Fitting a nanobody to an acidic patch on a cupin protein

Carboxylates are awkward things to cover. They are comfortable in water, and a binder that buries one must supply an opposite charge or hydrogen bonds in return. The site considered here, on a mannose-6-phosphate isomerase-like protein of the cupin superfamily from Kribbella, scatters aspartates and glutamates among leucines, histidines and small residues, so a binder has to cope with charged and nonpolar surface side by side.

The target sequence is: MTNEPIDLRAVLKTFDELWSPRIAARINDYDVRVTHVAGSYIWHVHETTDEFFLVLEGELSIALRDPDERVVSLTPGTVFVVPRGVYHRPFSDAGADIVVIDPAGTPTTGDTHDTLPDHIRTSTGIPLD

The starting binder is a nanobody (VHH): QVQLQESGGGLVQPGGSLRLSCIASGRTSSLFRMGWFRQVPGKERTFVSGIRASDDQTYYVNSVKGRFTISRDRAKNTVYLQMNSLKPEDTAVYYCAASLRGGTGAYWGQGTQVTVSS

Predicted structure:
């Protein structure tokens, strides 16, 4: 396997599942994950790890309890890191393609989360074929 | 800078079909995605289906896969949602939504009521 640049937009064209991140690359013990998103995810928290968000296209909002509820909005090329221990809920009214960086094996639904609705399934990232 | 207008809602019996339309006008050359959300009174608006402007890749929430089909007419800047095998659970106000490439936020239509009742 040759170490070549990875086109994240090309990776995103290989699947259509929402909230189902693919592991596009690894750096140290972290996954660089890419995913399509639309609508709302669930409130969840990662107690011991920060979570990195970057928007490639569209707009992502992240609701936070920090400690009062607030919302941050990300447009293409913007980055936000949700600190460990902060409850958050990503959402995108019209959809977005995003990059998420977490330690390998981190579940998308966090350490603690609300009851999962039908459209959300826990994932630890899907390797590329 | 984008205006969205929905049409095609109505009252149907279970198992019936409806076709929703959403016409986009204004600065439509930069569209990234268009799609449909629905809202039951007292609950959050939830995603139903979307279509990416660049390649017409489609997205569906699991509860509508196989029953709903989203499509687009680029010449008319119109997105359609063909809703088949309708169930009472599909009763909601359906909103068209759009985002622009590099844009800030979503544009929404006024909504169209879909009621599935015997």
């Amino acid at each position: 396997m040759t170490n070549e640049p990875i086109d994240l937009r090309a990776v995103l064209k290989t699947f259509d599942e929402l909230w189902s991140p693919r592991i596009a690359a690894r750096i140290n013990d972290y996954d660089v994950r890419v995913t399509h998103v639309a609508g709302s995810y669930i409130w969840h928290v990662h107690e011991t790890t920060d979570e990195f968000f970057l928007v490639l296209e569209g707009e992502l909002s992240i609701a936070l309890r920090d400690p009062d509820e607030r919302v941050v909005s990300l447009t293409p090329g913007t980055v936000f890191v949700v600190p460990r221990g902060v409850y958050h809920r990503p959402f995108s009214d019209a959809g977005a393609d995003i990059v998420v960086i977490d330690p390998a094996g981190t579940p998308t639904t966090g350490d603690t989360h609300d009851t999962l609705p039908d459209h959300i399934r826990t994932s630890t990232g899907i390797p590329l074929d | 800078q984008v205006q969205l207008q929905e049409s095609g809602g109505g009252l149907v019996q279970p198992g019936g079909s409806l076709r929703l339309s959403c016409i986009a006008s204004g600065r439509t050359s930069s569209l990234f995605r268009m799609g449909w959300f629905r809202q039951v009174p007292g609950k959050e608006r939830t995603f139903v289906s979307g279509i990416r402007a660049s390649d017409d890749q489609t997205y569906y929430v699991n509860s509508v896969k196989g029953r709903f089909t989203i499509s687009r007419d680029r010449a008319k800047n119109t997105v359609y949602l063909q809703m088949n095998s309708l169930k009472p659970e599909d009763t909601a106000v359906y909103y068209c939504a759009a985002s622009l490439r590099g844009g800030t936020g979503a544009y929404w239509g006024q909504g169209t009521q879909v009621t599935v009742s015997s």

Residues are numbered sequentially along each chain, without an antibody numbering scheme. Every structure and every effect on binding described here is a computed prediction, not a measurement.

In the starting model, binder Arg33 in CDR1 and Arg52 in CDR2 both form salt bridges with target Asp97. Binder Phe47 and Tyr59 rest on target Leu18, while the backbone of Gly105 in CDR3 hydrogen-bonds to target Glu59. Each variant is compared with the parent sequence, meaning the best design so far.

The combination of p.Tyr59Trp, p.Gly102His, p.Thr104Asp and p.Gly105Pro is predicted to be severely damaging. The model cannot place this variant reliably. Trp59 enlarges a CDR2 ring that lay against target Leu18 and His36, Asp104 puts negative charge near target Glu59, and proline removes the backbone NH at a position that hydrogen-bonded to that glutamate. Any of these could be responsible.

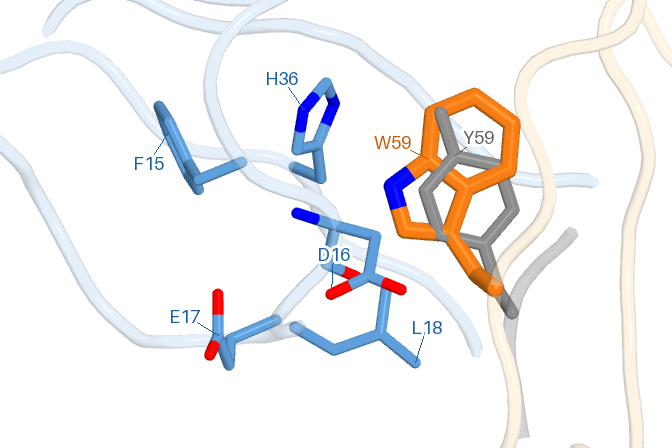
Close-up of p.Tyr59Trp with target Phe15, Asp16, Glu17, Leu18 and His36, with the old side chain gray, the new one orange and target residues blue. In every panel, a dashed line is a polar contact in that particular model; the text goes by what most predictions agree on, which may be fewer bonds.

A variant carrying p.Arg33Gln, p.Ala98Pro, p.Arg101Lys and p.Ala106Val scores far below the parent sequence. It has no dependable binding geometry. The three CDR3 residues had only marginal contacts, whereas Arg33 paired with target Asp97 and hydrogen-bonded to the backbone of target Val37. Losing that charge is a plausible cause, though it is not isolated here.

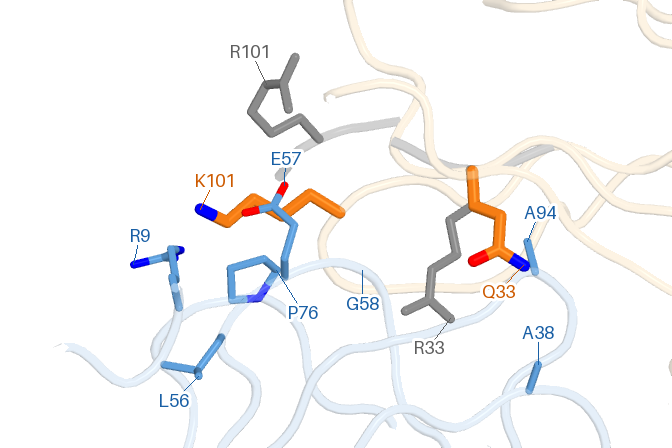
Close-up of p.Arg33Gln and p.Arg101Lys, laid onto the earlier design's pose, with target residues including Ala38, Glu57, Gly58 and Ala94.

On its own, p.Thr104Phe is predicted to be strongly damaging. The CDR3 threonine only grazed target Glu59 and Thr75. A ring could cover more surface, but the placement of the nanobody becomes uncertain, leaving no contacts to explain the loss.

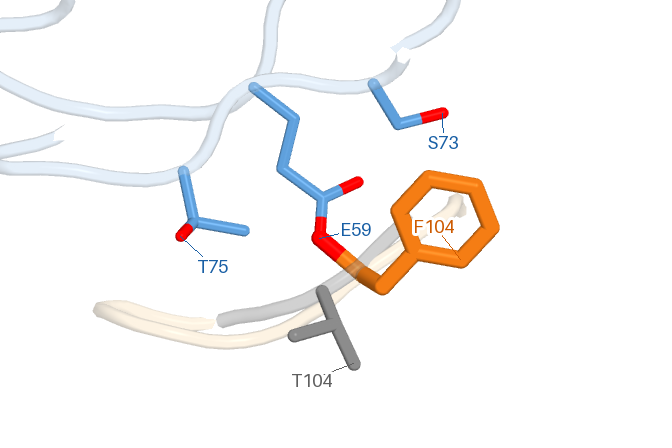
Close-up of p.Thr104Phe with target Glu59, Ser73 and Thr75.

With p.Phe32Tyr, the design scores below the parent sequence. Phe32 in CDR1 lay against target Glu57 and Gly58. The added hydroxyl may be hard to accommodate there, although the variant's model is too uncertain to show it.

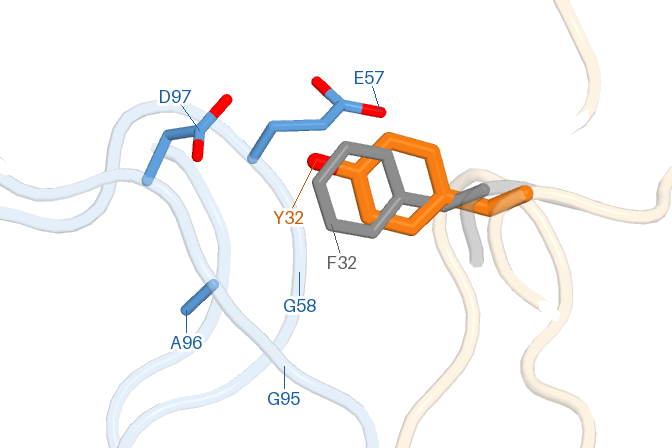
Close-up of p.Phe32Tyr with target Glu57, Gly58, Gly95, Ala96 and Asp97.

The replacement p.Gly103Glu is predicted to be very damaging to this parent sequence. The CDR3 glycine sat at the fringe of target Glu59 and Thr75. Glutamate adds charge and restricts the backbone, but with no trustworthy complex the cause stays open.

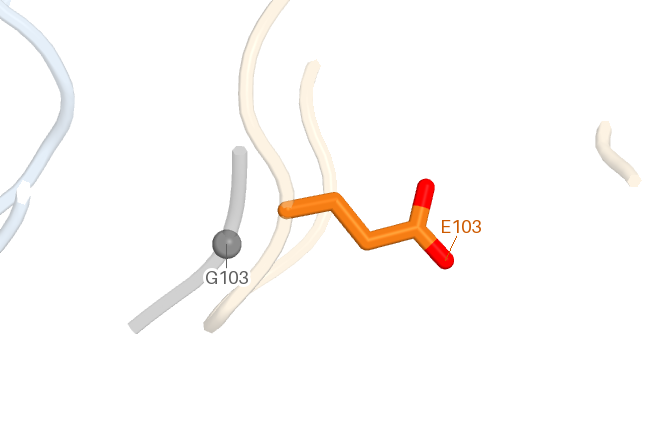
Close-up of p.Gly103Glu, with no target residue near enough to be drawn.

Elsewhere in CDR3, p.Arg101Tyr scores below the parent sequence. The tyrosine settles against target Glu57, which arginine only brushed, and binder Arg33 gains contacts with target Ala94 and the Ala96 backbone. The extra contacts do not explain the decline; giving up a positive charge beside a carboxylate might.

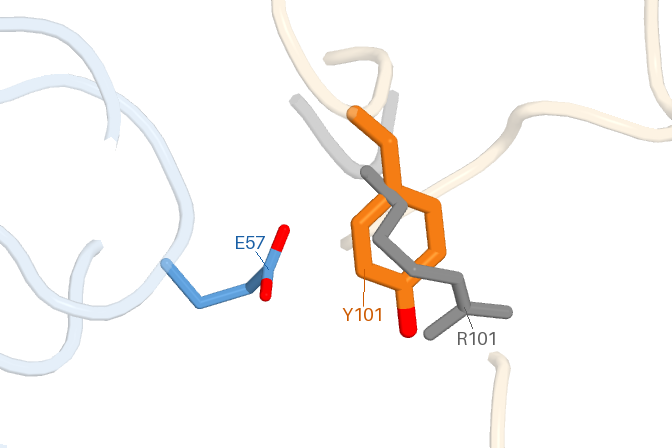
Close-up of p.Arg101Tyr with target Glu57.

Together, p.Gln57Met, p.Tyr59Phe, p.Ser99Ala and p.Thr104Phe are predicted to be advantageous, and this variant becomes the parent sequence. In CDR2, Gln57 hydrogen-bonded to the backbone of target Phe15, whereas Met57 lies along target Lys13, Asp16 and His36. Phe59 keeps the tyrosine's contacts with target Leu18 and His36. In CDR3, Ala99 sits closer against target Ala94, and Phe104 spreads over target Glu59, Ser73 and Thr75. Binder Arg33 loses its bond to target Val37.

Broader nonpolar contact seems to outweigh the lost hydrogen bonds, though this variant cannot apportion the credit. Notably, it includes the same Phe104 that was damaging alone.

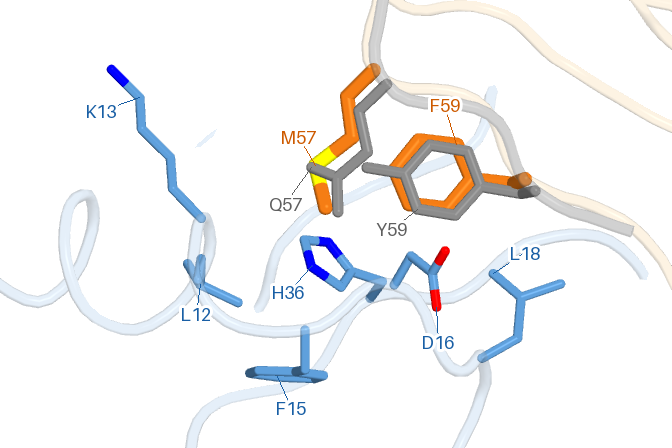
Close-up of p.Gln57Met and p.Tyr59Phe with target Leu12, Lys13, Phe15, Asp16, Leu18 and His36.

Adding p.Phe32Tyr, p.Arg33Gln, p.Ala99Leu and p.Gly105His gives a variant that scores far below the new parent sequence. No convincing arrangement emerges. It removes the Arg33 charge facing target Asp97, repeats the hydroxyl at binder position 32, and enlarges two small residues that lay against target Ala94 and Glu59. Lost pairing and crowding are both possible.

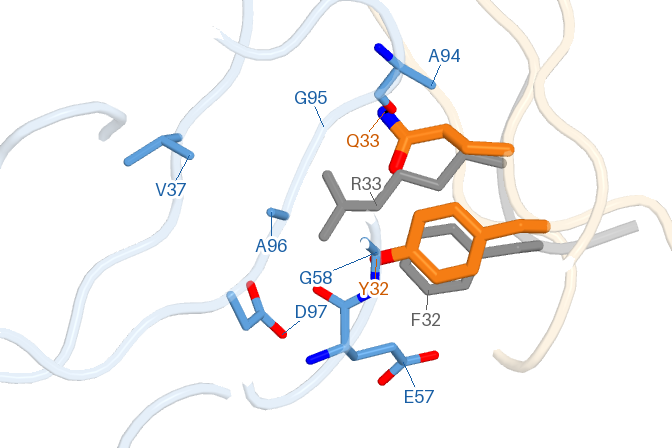
Close-up of p.Phe32Tyr and p.Arg33Gln with target residues including Glu57, Gly58, Gly95 and Asp97.

The reversion p.Phe59Tyr is predicted to be highly damaging. Phe59 rested on target Leu18 and His36, and restoring one hydroxyl leaves the docking unresolved. This supports phenylalanine in the present sequence, perhaps because a hydroxyl is costly to bury here. Tyrosine did fit the same spot in the starting model, so a simple clash is unlikely.

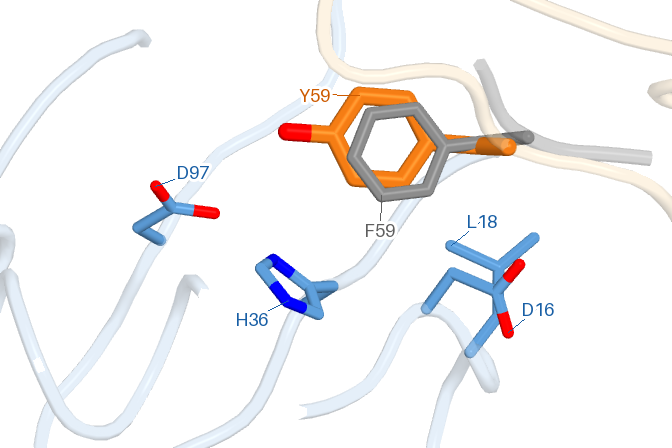
Close-up of p.Phe59Tyr with target Asp16, Leu18, His36 and Asp97.

Applied to the current parent sequence, p.Gly103Glu scores far above it and is carried forward. Like the glycine, Glu103 hardly reaches target Glu59. The changes occur elsewhere: target Glu57 gains a salt bridge with binder Arg52 while losing one with Arg101 and its contact with Phe32, and binder Met57 leaves target Lys13.

The effect is probably indirect, through loop shape or a redistribution of charge pairs. Since the same replacement was very damaging earlier, its value evidently depends on the surrounding sequence.

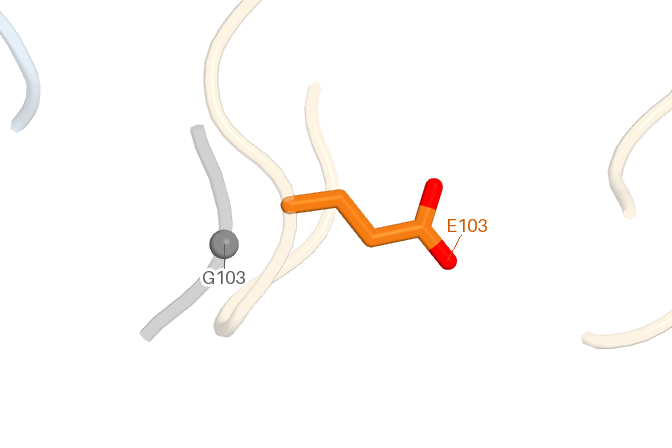
Close-up of p.Gly103Glu, without any target residue in drawing range.

With p.Phe104Ser, the predicted effect is severely damaging. The ring covered target Glu59, Ser73 and Thr75, while serine only skims Glu59 and Thr75. Binder Arg52 loses its bridge to target Glu57, and new contacts from binder Phe32 and Arg33 do not compensate. In this background, the large side chain appears to help hold the interface in position.

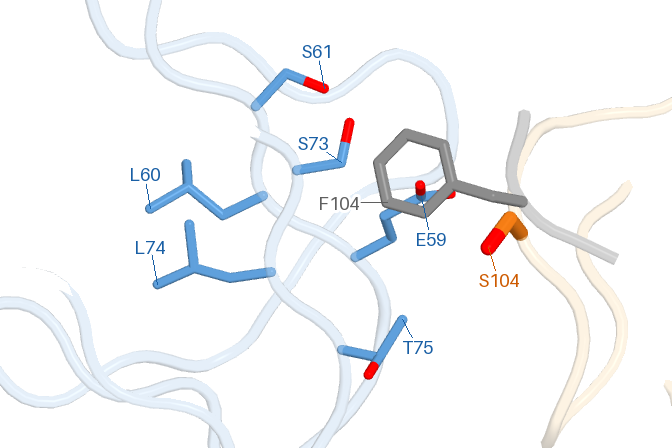
Close-up of p.Phe104Ser with target Glu59, Leu60, Ser61, Ser73, Leu74 and Thr75.

The variant p.Arg33Lys scores far below the parent sequence. Arg33 by now bridges both target Glu57 and Asp97 and lies against Gly95. Lysine makes neither bridge and only faint contacts nearby. Binder Arg52 also loses target Glu57, although Phe32 regains it. Charge alone is apparently insufficient: arginine's broad guanidinium group can engage two carboxylates in a way that lysine's single amino group struggles to match.

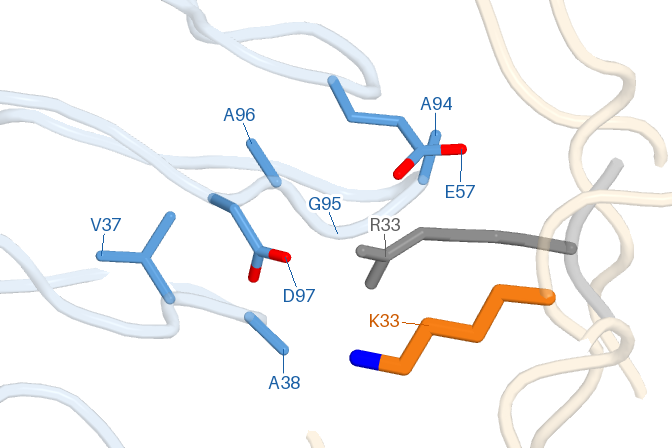
Close-up of p.Arg33Lys with target residues including Glu57, Gly95 and Asp97.

In CDR2, p.Ala53Phe is predicted to be advantageous and joins the parent sequence. Neither side chain makes a consistent contact with the target, yet binder Phe104 now also reaches target Leu60. The new ring may influence how the loops sit, but the contacts offer no direct explanation.

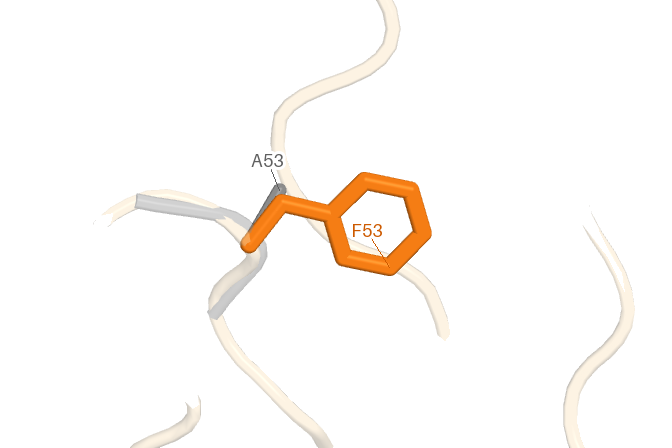
Close-up of p.Ala53Phe, with no target residue close enough to appear.

The replacement p.Leu100Lys is predicted to be tolerated, scoring about level with the parent sequence, and is not kept. Both side chains stay at the edge of target Glu59. A positive charge near an acid seems to bring little when no salt bridge forms.

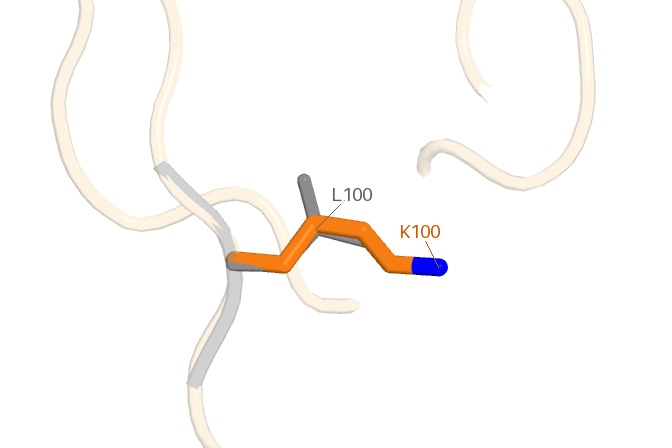
Close-up of p.Leu100Lys, with no target residue near enough to be shown.

Combining p.Phe32Ser, p.Met57Arg, p.Phe59Tyr and p.Phe104Thr puts the score far below that of the parent sequence. Ser32 loses the ring's contacts with target Gly58 and Glu59. Arg57 trades methionine's contacts with target Asp16 and His36 for contact with target Lys13 and hydrogen bonds to the Lys13 and Phe15 backbone. Tyr59 still meets target Leu18 and His36. Thr104 retains target Glu59 and Ser73 but gives up Leu60 and Thr75, and the binder's Gly105 backbone bond disappears. The new hydrogen bonds apparently cannot offset the losses, although no single replacement can be blamed.

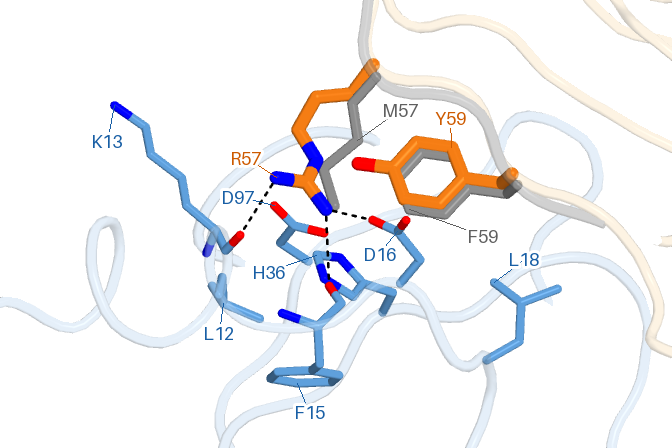
Close-up of p.Met57Arg and p.Phe59Tyr with target residues including Lys13, Phe15, Asp16, Leu18 and His36.

The best design overall carries p.Ala53Phe, p.Gln57Met, p.Tyr59Phe, p.Ser99Ala, p.Gly103Glu and p.Thr104Phe. It scores far above the starting nanobody, and its interface is predicted with confidence.

Its sequence is: QVQLQESGGGLVQPGGSLRLSCIASGRTSSLFRMGWFRQVPGKERTFVSGIRFSDDMTFYVNSVKGRFTISRDRAKNTVYLQMNSLKPEDTAVYYCAAALRGEFGAYWGQGTQVTVSS

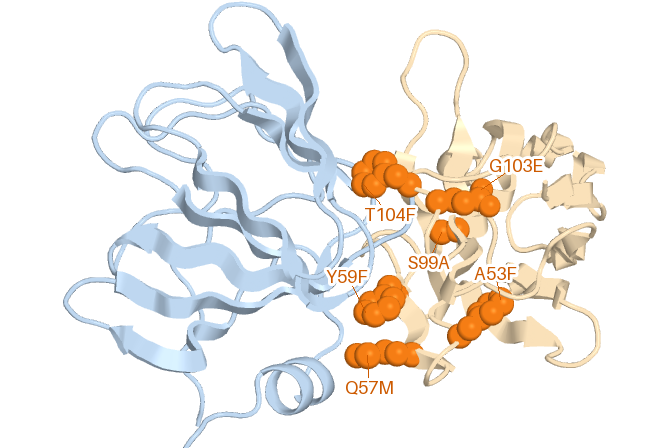
The whole final complex, with the target pale blue, the binder pale orange and side chains that differ from the start as orange spheres.

The predictions favor arginines facing target Glu57 and Asp97, supplied by binder positions 33 and 52, with nonpolar side chains around them. Binder Phe59 covers target Leu18 and His36 alongside Met57, Phe32 lies on target Gly58 and Glu59, and Phe104 spans target Glu59, Leu60, Ser73 and Thr75. Small residues at binder positions 99 and 105 sit against target Ala94 and Glu59, though neither was varied alone. The unchanged framework contributes too: Phe37 and Trp108 meet target Asp93, Phe47 meets target Leu18, and Glu44 and Lys65 pair with target Arg89 and Asp16, respectively.

The predictions disfavor lysine at binder position 33, tyrosine at 32, 59 or 101, and shrinking Phe104 once the rest of the interface is in place. They favor Glu103 and Phe53, apparently for indirect reasons. Glu103 and Phe104 are favored only in the company of other replacements, so both are best judged in the sequence that will carry them.